# Fitting a helical minibinder to an acidic face of a DUF3455 protein

How does a binder grip a surface where oily side chains lie scattered among carboxylates? Covering the hydrophobic groups releases water, but covering a charge without giving it a partner is costly. That is the problem posed by this site on a DUF3455 domain-containing protein from Rhizobiaceae.

Target sequence: MRLMPLFLAATVHAATAQANESAYTDRNLDACKTLAKEEEGESITMKCAGYKKVPVYFKEGDLRQSQTYGPIGKDWLDGAFETFGPFNHTNAKIEWRLDGGGAPFATIVRWFVADPETTDDTNTRYGQVLVVSTVATPDNPASCVVGYVDALENKDANALARQIADGEAAGFICGKDEPRWQGKRGKLAGEPMRNLPETAQ

Starting minibinder, 79 residues: NLFEELVKALDIQEEAFEEIKKIGDKAERKEKAEALHRLVHIVSDKKDKIDESSVDPKKWEDFESRIKKLKKEILDLRF

In silico complex, binder last:
């Protein structure tokens, strides 16, 4: 009597992680609520609706723009300003990175950074930087930049920005961790300027 | 002199703003207003480098008032 050996095929249970997805919204500044405007034309703060009505806070001061996402606290809204040293502006299109449950956890937005050597007329040359940011939650009411990709120097800049979002954003501690550049960085990318409040105690 | 050059630049910028306000297309109007806003800030930054005591006080006050007004009006048109 030959007992047939039962082959236990070890099935490799690799949890197939669902690839993160993107959703896109257009920021329409005409549809935003003005929260603050300085009388002498120095700054403005606006609240806009993003993906599934997630707040988008738009700020401009001295022709430099900053944007934060989600239910941030008042001290964060008032104090956070992450931008570039040169005059700059943001693309209206917001890419939202969605987790497996469909919740937005990061954003990717293109910044147009003026070349200081060409700012004397309407033919200003612009660097282009994909800026990756966290989305605040009620448990973590801060939103900040996680990283940068020079869109002019990298053929696959969007994929690089998604890699930053997917790999870095969820564990990123605003006010403590430092954002990074991924890929090649050219002269037109400019220099980031970052003002963040101290972490609320 | 530099102050007189900046006054002439501001005159041109005020006239350009009046023409920008007449642009019917909202996106084009806002784009041109943003470009003018940058030029006004450049004039303002250059003014800050002039020794105020070297200029007639009334002309200086008028120039500052005009710049502040123009910056505010451009911001209001853009937003």

At the outset, the binder's helix 2 lies against the target's Leu63 and Phe87, while its Lys26 and Lys30 pair with the target's Asp30. Helix 3 and the tail after it reach the strands carrying the target's Lys37, Ile44, Phe58 and Glu60.

Every structure and binding outcome here is a computer prediction, with nothing measured. At each step, a script changes the best design so far, called the reference, and the result is compared with it.

## Helix 3 and its surroundings

Step 1, p.Glu34Asp/p.Lys71Met/p.Asp76Trp, is expected to reduce affinity. The binder's Asp76 forms a salt bridge with the target's Lys37, whereas tryptophan only rests against it. Met71 gains contact with the target's Glu42 but has no charge to offer, and Asp34 loses a faint touch on the target's His89. Trading charge for hydrophobic bulk may suit this polar edge poorly, and the starting design remains the reference.

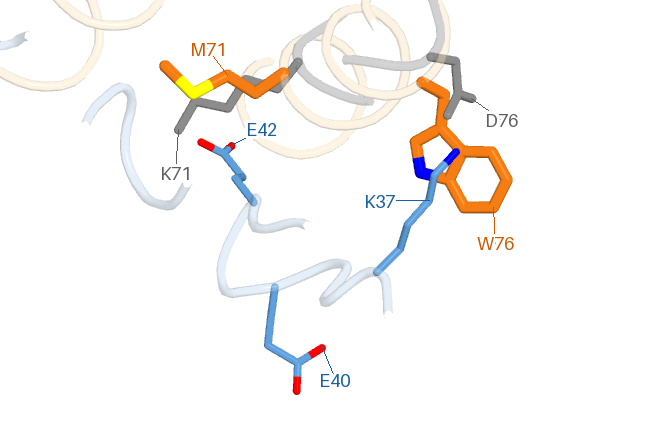
Changes p.Asp76Trp and p.Lys71Met near the target's Lys37, Glu40 and Glu42, with old side chains in gray, new ones in orange and target residues in blue. Each close-up shows one of several predicted models, with close polar atoms joined by dashes; the discussion ignores those that don't recur across predictions.

With p.Val43Thr in step 2, the design is more likely to bind, by the model. Neither side chain at this helix 2 position holds a steady contact with the target, so the contacts leave the gain unexplained. Thr43 is carried forward.

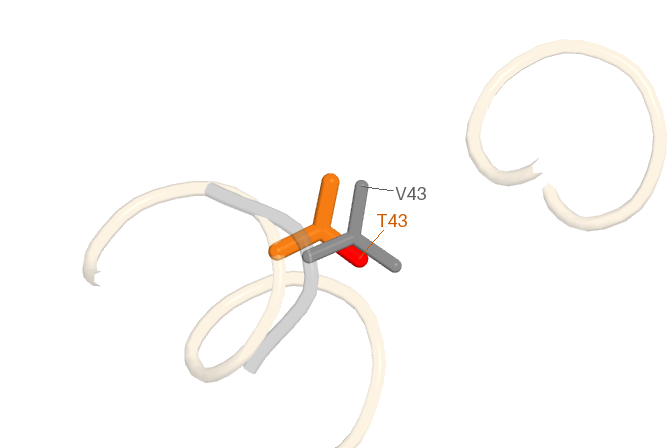
Change p.Val43Thr, with no target residue close enough to be drawn.

Step 3 brings p.Lys71Arg/p.Leu75Phe/p.Phe79Tyr, which is expected to enhance affinity. Where Leu75 meets the target's Lys37 and Gly41, the broader phenylalanine spreads across Lys37, Glu39, Glu42, Ser43 and Ile44. In the tail, Tyr79 gives up the target's Leu29 and Met46, stays on Ile44 and Phe58, and adds a hydrogen bond to Glu60. Arg71 preserves lysine's salt bridge with the target's Glu42 and also lies along that side chain. Any of these could help, and all three enter the reference.

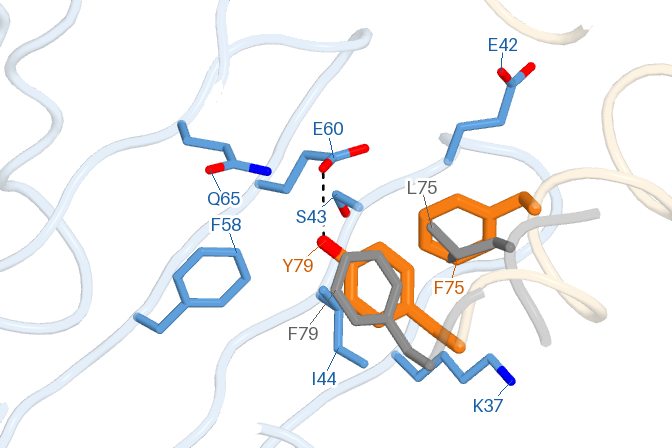
Changes p.Phe79Tyr and p.Leu75Phe among the target's Lys37, Glu42, Ser43, Ile44, Phe58 and Glu60.

Step 4, p.Phe75Ala, leaves the design far less likely to bind, by the model. No reliable placement on the target emerges at all. A methyl group cannot cover the stretch from the target's Lys37 to Ile44, and this lone change suggests that the ring anchors helix 3. Phe75 stays.

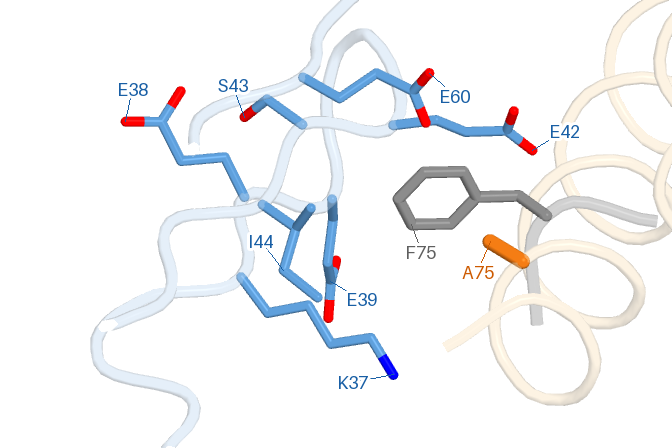
Change p.Phe75Ala beside the target's Lys37, Glu39, Glu42, Ser43 and Ile44.

In step 5, p.His37Leu/p.Arg38Glu/p.Phe75Leu is expected to reduce affinity sharply. Again the docking is too uncertain to yield new contacts. In the reference, the binder's His37 hydrogen-bonds to the target's Glu42, and Arg38 lies on Leu63 and Phe87 while bonding to Tyr126. Leucine cannot make histidine's bond, and glutamate brings negative charge to an acidic surface. The starting design docks with Leu75, so the smaller side chain there is probably only part of the story. All three are dropped.

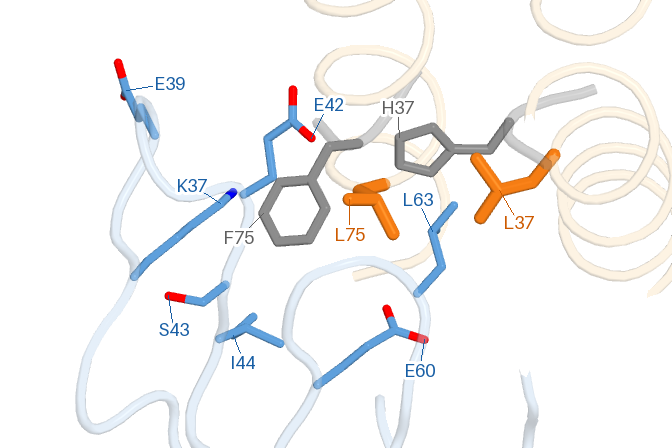
Changes p.Phe75Leu and p.His37Leu near the target's Lys37, Glu42, Ile44 and Leu63.

## Helix 2 and the loops facing it

Step 6, p.Leu39Met, leaves expected affinity about the same. The binder's Leu39 grazes the target loop bearing Thr119, Asp121 and Thr122, and methionine settles against Asp121. A greasy chain may have little to gain from a carboxylate, and the reference keeps leucine.

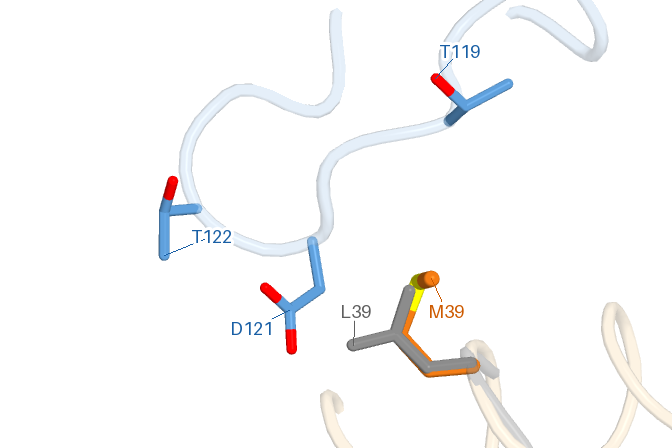
Change p.Leu39Met beside the target's Thr119, Asp121 and Thr122.

After p.His41Gly in step 7, the design is more likely to bind, by the model. Histidine hydrogen-bonds to the target's Glu42 and Asp62 and presses on Leu63 and Phe87, while glycine only brushes the latter pair. The binder's Arg38 also loses Leu63 and Phe87, but its Arg71 gains a salt bridge with the target's Asp62. Glycine usually destabilizes a helix, so one reading is that histidine crowds this spot and clearing it is worth the price. Gly41 joins the reference.

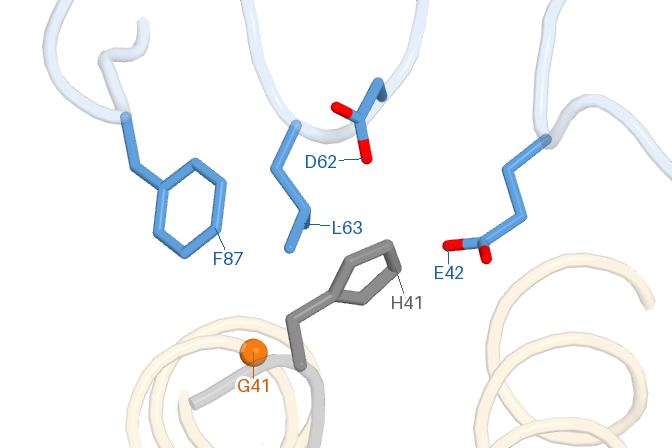
Change p.His41Gly facing the target's Glu42, Asp62, Leu63 and Phe87.

Step 8 tries p.Glu34Leu/p.Ile42His/p.Asp48Glu, and modelled binding hardly moves. Leu34 finds the target's His89, where glutamate has no steady partner in the reference. His42 retains isoleucine's contact with the target's Thr119 and extends to Phe87, while position 48 stays clear of the target. The added contact brings no net benefit, and nothing is kept.

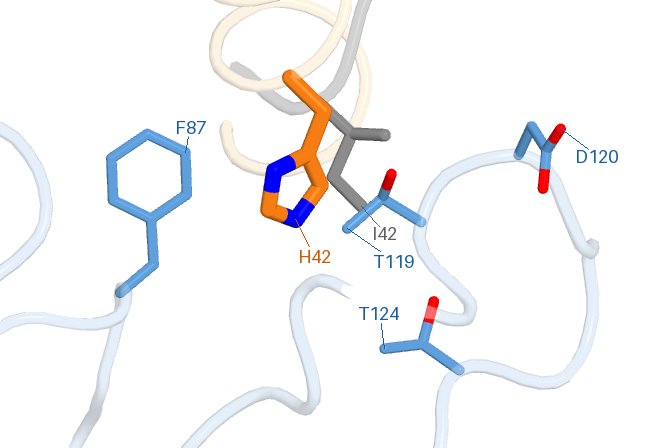
Change p.Ile42His near the target's Phe87, Thr119, Asp120 and Thr124.

A large drop in affinity is expected from step 9, p.Thr43Glu/p.Phe75Met/p.Asp76Glu. Met75 still reaches the target's Glu42, Ser43 and Ile44 and picks up Glu60, but lets go of Lys37 and Glu39. Glu76 loses aspartate's salt bridge with that same lysine, despite having the same charge. Glu43, like threonine, finds no partner. Releasing the target's Lys37 from both positions is a plausible cause, and the reference stands.

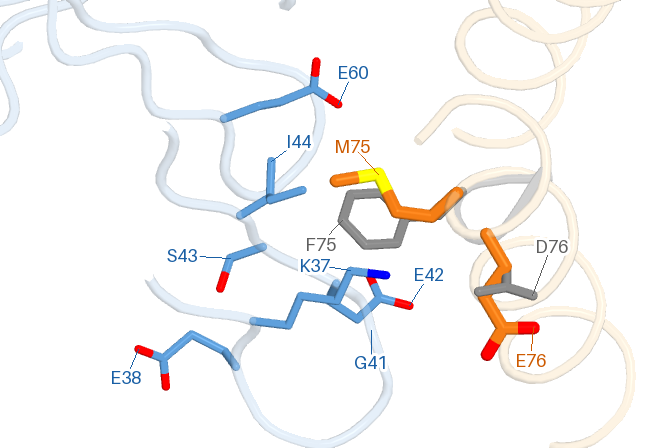
Changes p.Phe75Met and p.Asp76Glu near the target's Lys37, Glu42, Ser43, Ile44 and Glu60.

Step 10 makes p.Ile42His alone, and the design is less likely to bind, by the model. Histidine again adds the target's Phe87 to Thr119. Elsewhere, though, the binder's His37 loses its bond to Glu42, Lys72 its salt bridge to Glu40, and Phe75 its contact with Glu39. In this setting the ring may nudge the whole binder away from that target loop. Ile42 is retained.

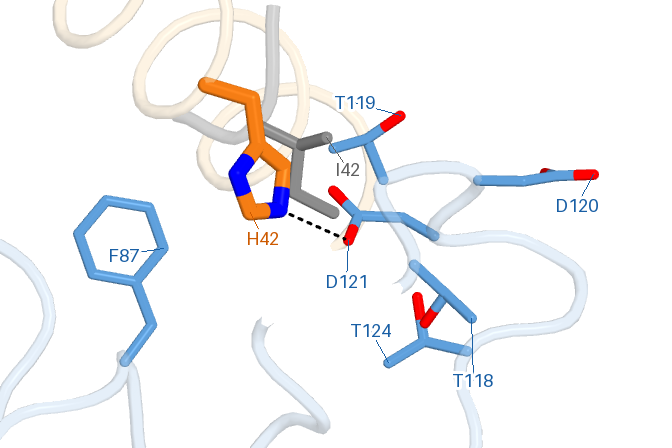
Change p.Ile42His beside the target's Phe87, Thr119, Asp121 and Thr124.

Step 11, p.Arg38Ile/p.Ile42His/p.Asp62Glu, is expected to enhance affinity. Arg38, by now bonded to the target's His89, gives way to an isoleucine lying on Phe87 and Tyr126, a natural match for aromatic rings. The binder's Glu34 gains hydrogen bonds to His89 and the target's Gln65, although it approaches the like charge of Glu60. His42 meets Phe87 and Thr119 as before, with the same losses of His37's bond and Lys72's salt bridge. The binder's position 62, in helix 3, has no steady contact in either form. Since His42 alone is unfavorable, its companions appear to offset or alter its effect. All three are adopted.

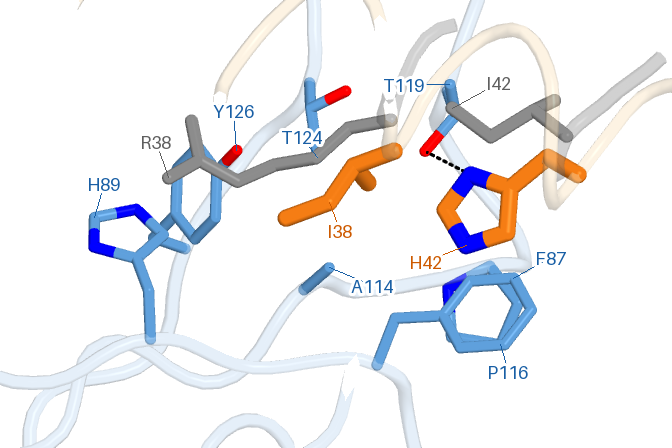
Changes p.Arg38Ile and p.Ile42His near the target's Phe87, His89, Thr119 and Tyr126.

With p.Asp45Glu in step 12, the design is about as likely to bind as before, by the model. Both acids lean on the target's Phe87, and the extra methylene finds nothing new. Asp45 remains.

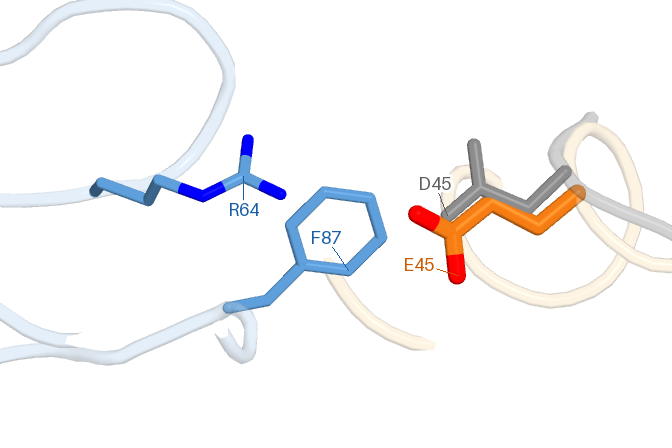
Change p.Asp45Glu beside the target's Arg64 and Phe87.

## The charged rim and the strands within it

Expected affinity is essentially unchanged by step 13, p.Glu5Lys/p.Asp45Glu/p.Arg71Lys. Position 5, in helix 1, stays out of contact, and Glu45 again rests on the target's Phe87. Lys71 loses arginine's salt bridges to the target's Glu42 and Asp62. Those pairs may be worth little, which cautions against crediting the Asp62 bridge for step 7. The reference is left as it is.

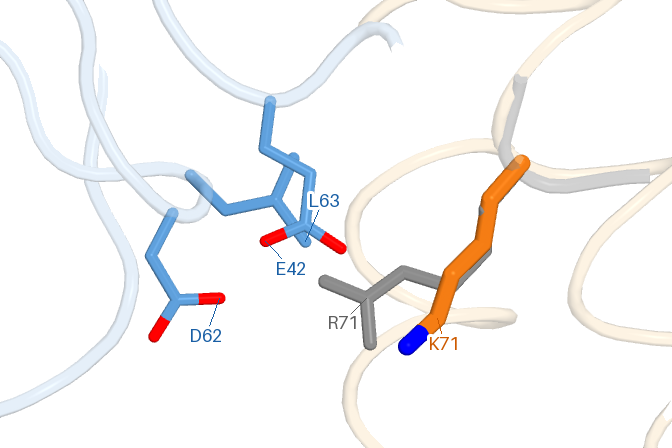
Change p.Arg71Lys near the target's Glu42, Asp62 and Leu63.

Step 14, p.Lys26Val/p.Lys30Gly/p.Arg78Gln, makes the design much less likely to bind, by the model. Both binder lysines pair with the target's Asp30, which valine only skims and glycine misses. At the end of helix 3, glutamine forfeits Arg78's salt bridge to the target's Glu60. These charges probably matter as a group, though the new glycine could also loosen helix 2. The set is discarded.

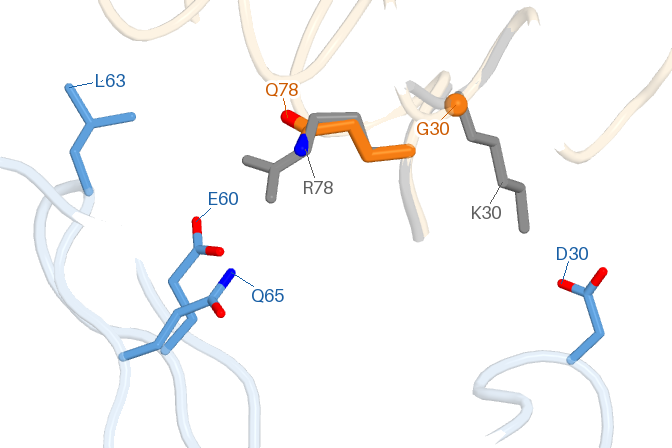
Changes p.Arg78Gln and p.Lys30Gly with the target's Asp30, Glu60, Leu63 and Gln65.

In step 15, p.Arg71Tyr/p.Phe75Arg/p.Asp76Lys is expected to reduce affinity greatly. Arg75 abandons the target's Ser43 and Ile44 and puts a positive charge next to Lys37, while Lys76 loses aspartate's bridge to that residue. Tyr71 touches the target's Glu42 without pairing with it, and Tyr79 slips off Glu60. Even on an acidic target, positive charge seems ill suited to the neighborhood of a lysine. None of this is kept.

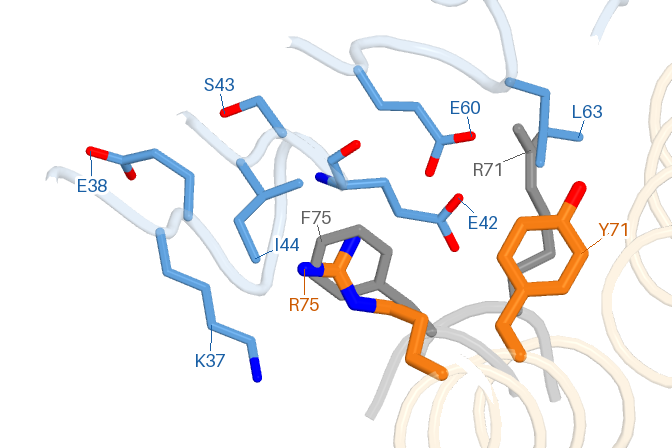
Changes p.Phe75Arg and p.Arg71Tyr near the target's Lys37, Glu42, Ser43 and Ile44.

The step 16 design, p.Ile12Lys/p.Lys26Met/p.Phe75Tyr, is less likely to bind, by the model. Tyr75 hydrogen-bonds to the backbone of the target's Ser43 but leaves Glu42 and Ile44, and the binder's Asp76 loses its bridge to Lys37. Met26 gives up the salt bridge to the target's Asp30, and position 12, in helix 1, remains marginal. The hydroxyl may pull the ring out of place, but the missing lysine could equally be responsible. The reference holds.

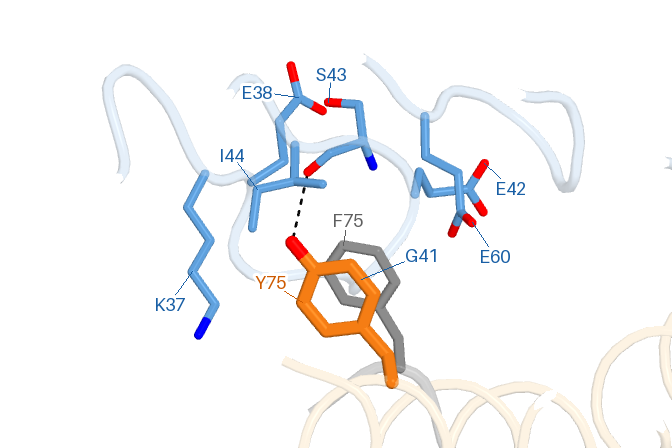
Change p.Phe75Tyr beside the target's Lys37, Gly41, Ser43 and Ile44.

Step 17, p.Ile38Pro/p.Gly41His/p.Tyr79Phe, is expected to reduce affinity. Pro38 keeps the target's Phe87 but loses Tyr126, and proline tends to distort a helix. The binder's Glu34 also loses its bonds to Gln65 and His89. Phe79 gives up the target's Met46 and the hydrogen bond to Glu60. His41 regains Asp62, Leu63 and Phe87, though step 7 suggests that this is no advantage. The causes cannot be separated, and the changes are set aside.

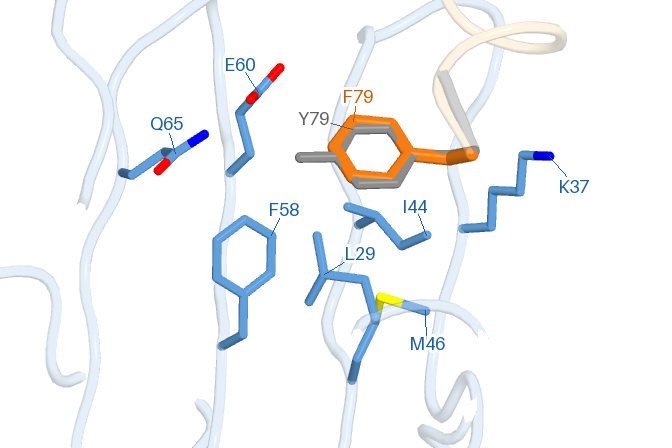
Change p.Tyr79Phe among the target's Ile44, Met46, Phe58 and Glu60.

## The interface as a whole

The best design is the one from step 11, which differs from the start by p.Arg38Ile/p.His41Gly/p.Ile42His/p.Val43Thr/p.Asp62Glu/p.Lys71Arg/p.Leu75Phe/p.Phe79Tyr. It is far more likely to bind than the starting design, by the model, and its interface is predicted with confidence.

Final sequence: NLFEELVKALDIQEEAFEEIKKIGDKAERKEKAEALHILVGHTSDKKDKIDESSVDPKKWEEFESRIKKLRKEIFDLRY

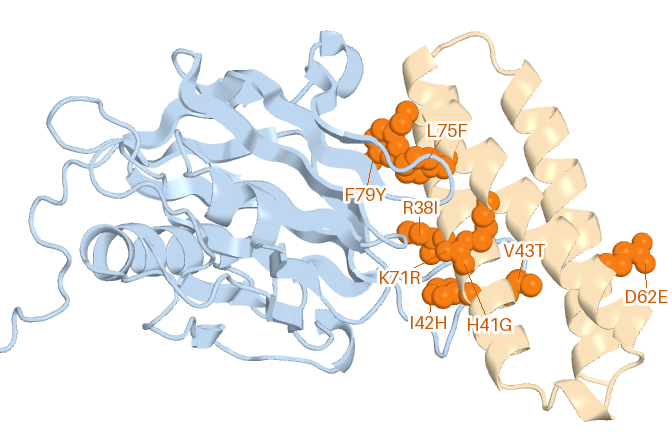
The whole final complex, with the target in pale blue, the binder in pale orange and side chains that differ from the start as orange spheres.

The predictions favor phenylalanine at binder position 75, lying across the target's Lys37, Glu42, Ser43 and Ile44. They also favor tyrosine at 79, covering the target's Ile44, Met46 and Phe58 and bonding to Glu60, though it is never changed alone. On helix 2, they prefer glycine to histidine at 41 and, for reasons the contacts do not reveal, threonine to valine at 43. Ile38 and His42 sit on the target's Phe87, but are supported only as part of a set with the binder's Glu62.

Around these, the predictions favor charges matched to their neighbors: the binder's Asp76 for the target's Lys37, Arg78 for Glu60, and Lys26 and Lys30 for Asp30. Position 71 appears to accept arginine or lysine. The clearest thing to avoid is stripping the ring from position 75. Designs that put positive charge beside the target's Lys37, leave its Asp30 short of partners, or carry glutamate or proline at binder position 38 are also predicted to fare worse, although each of those features is seen only alongside other changes.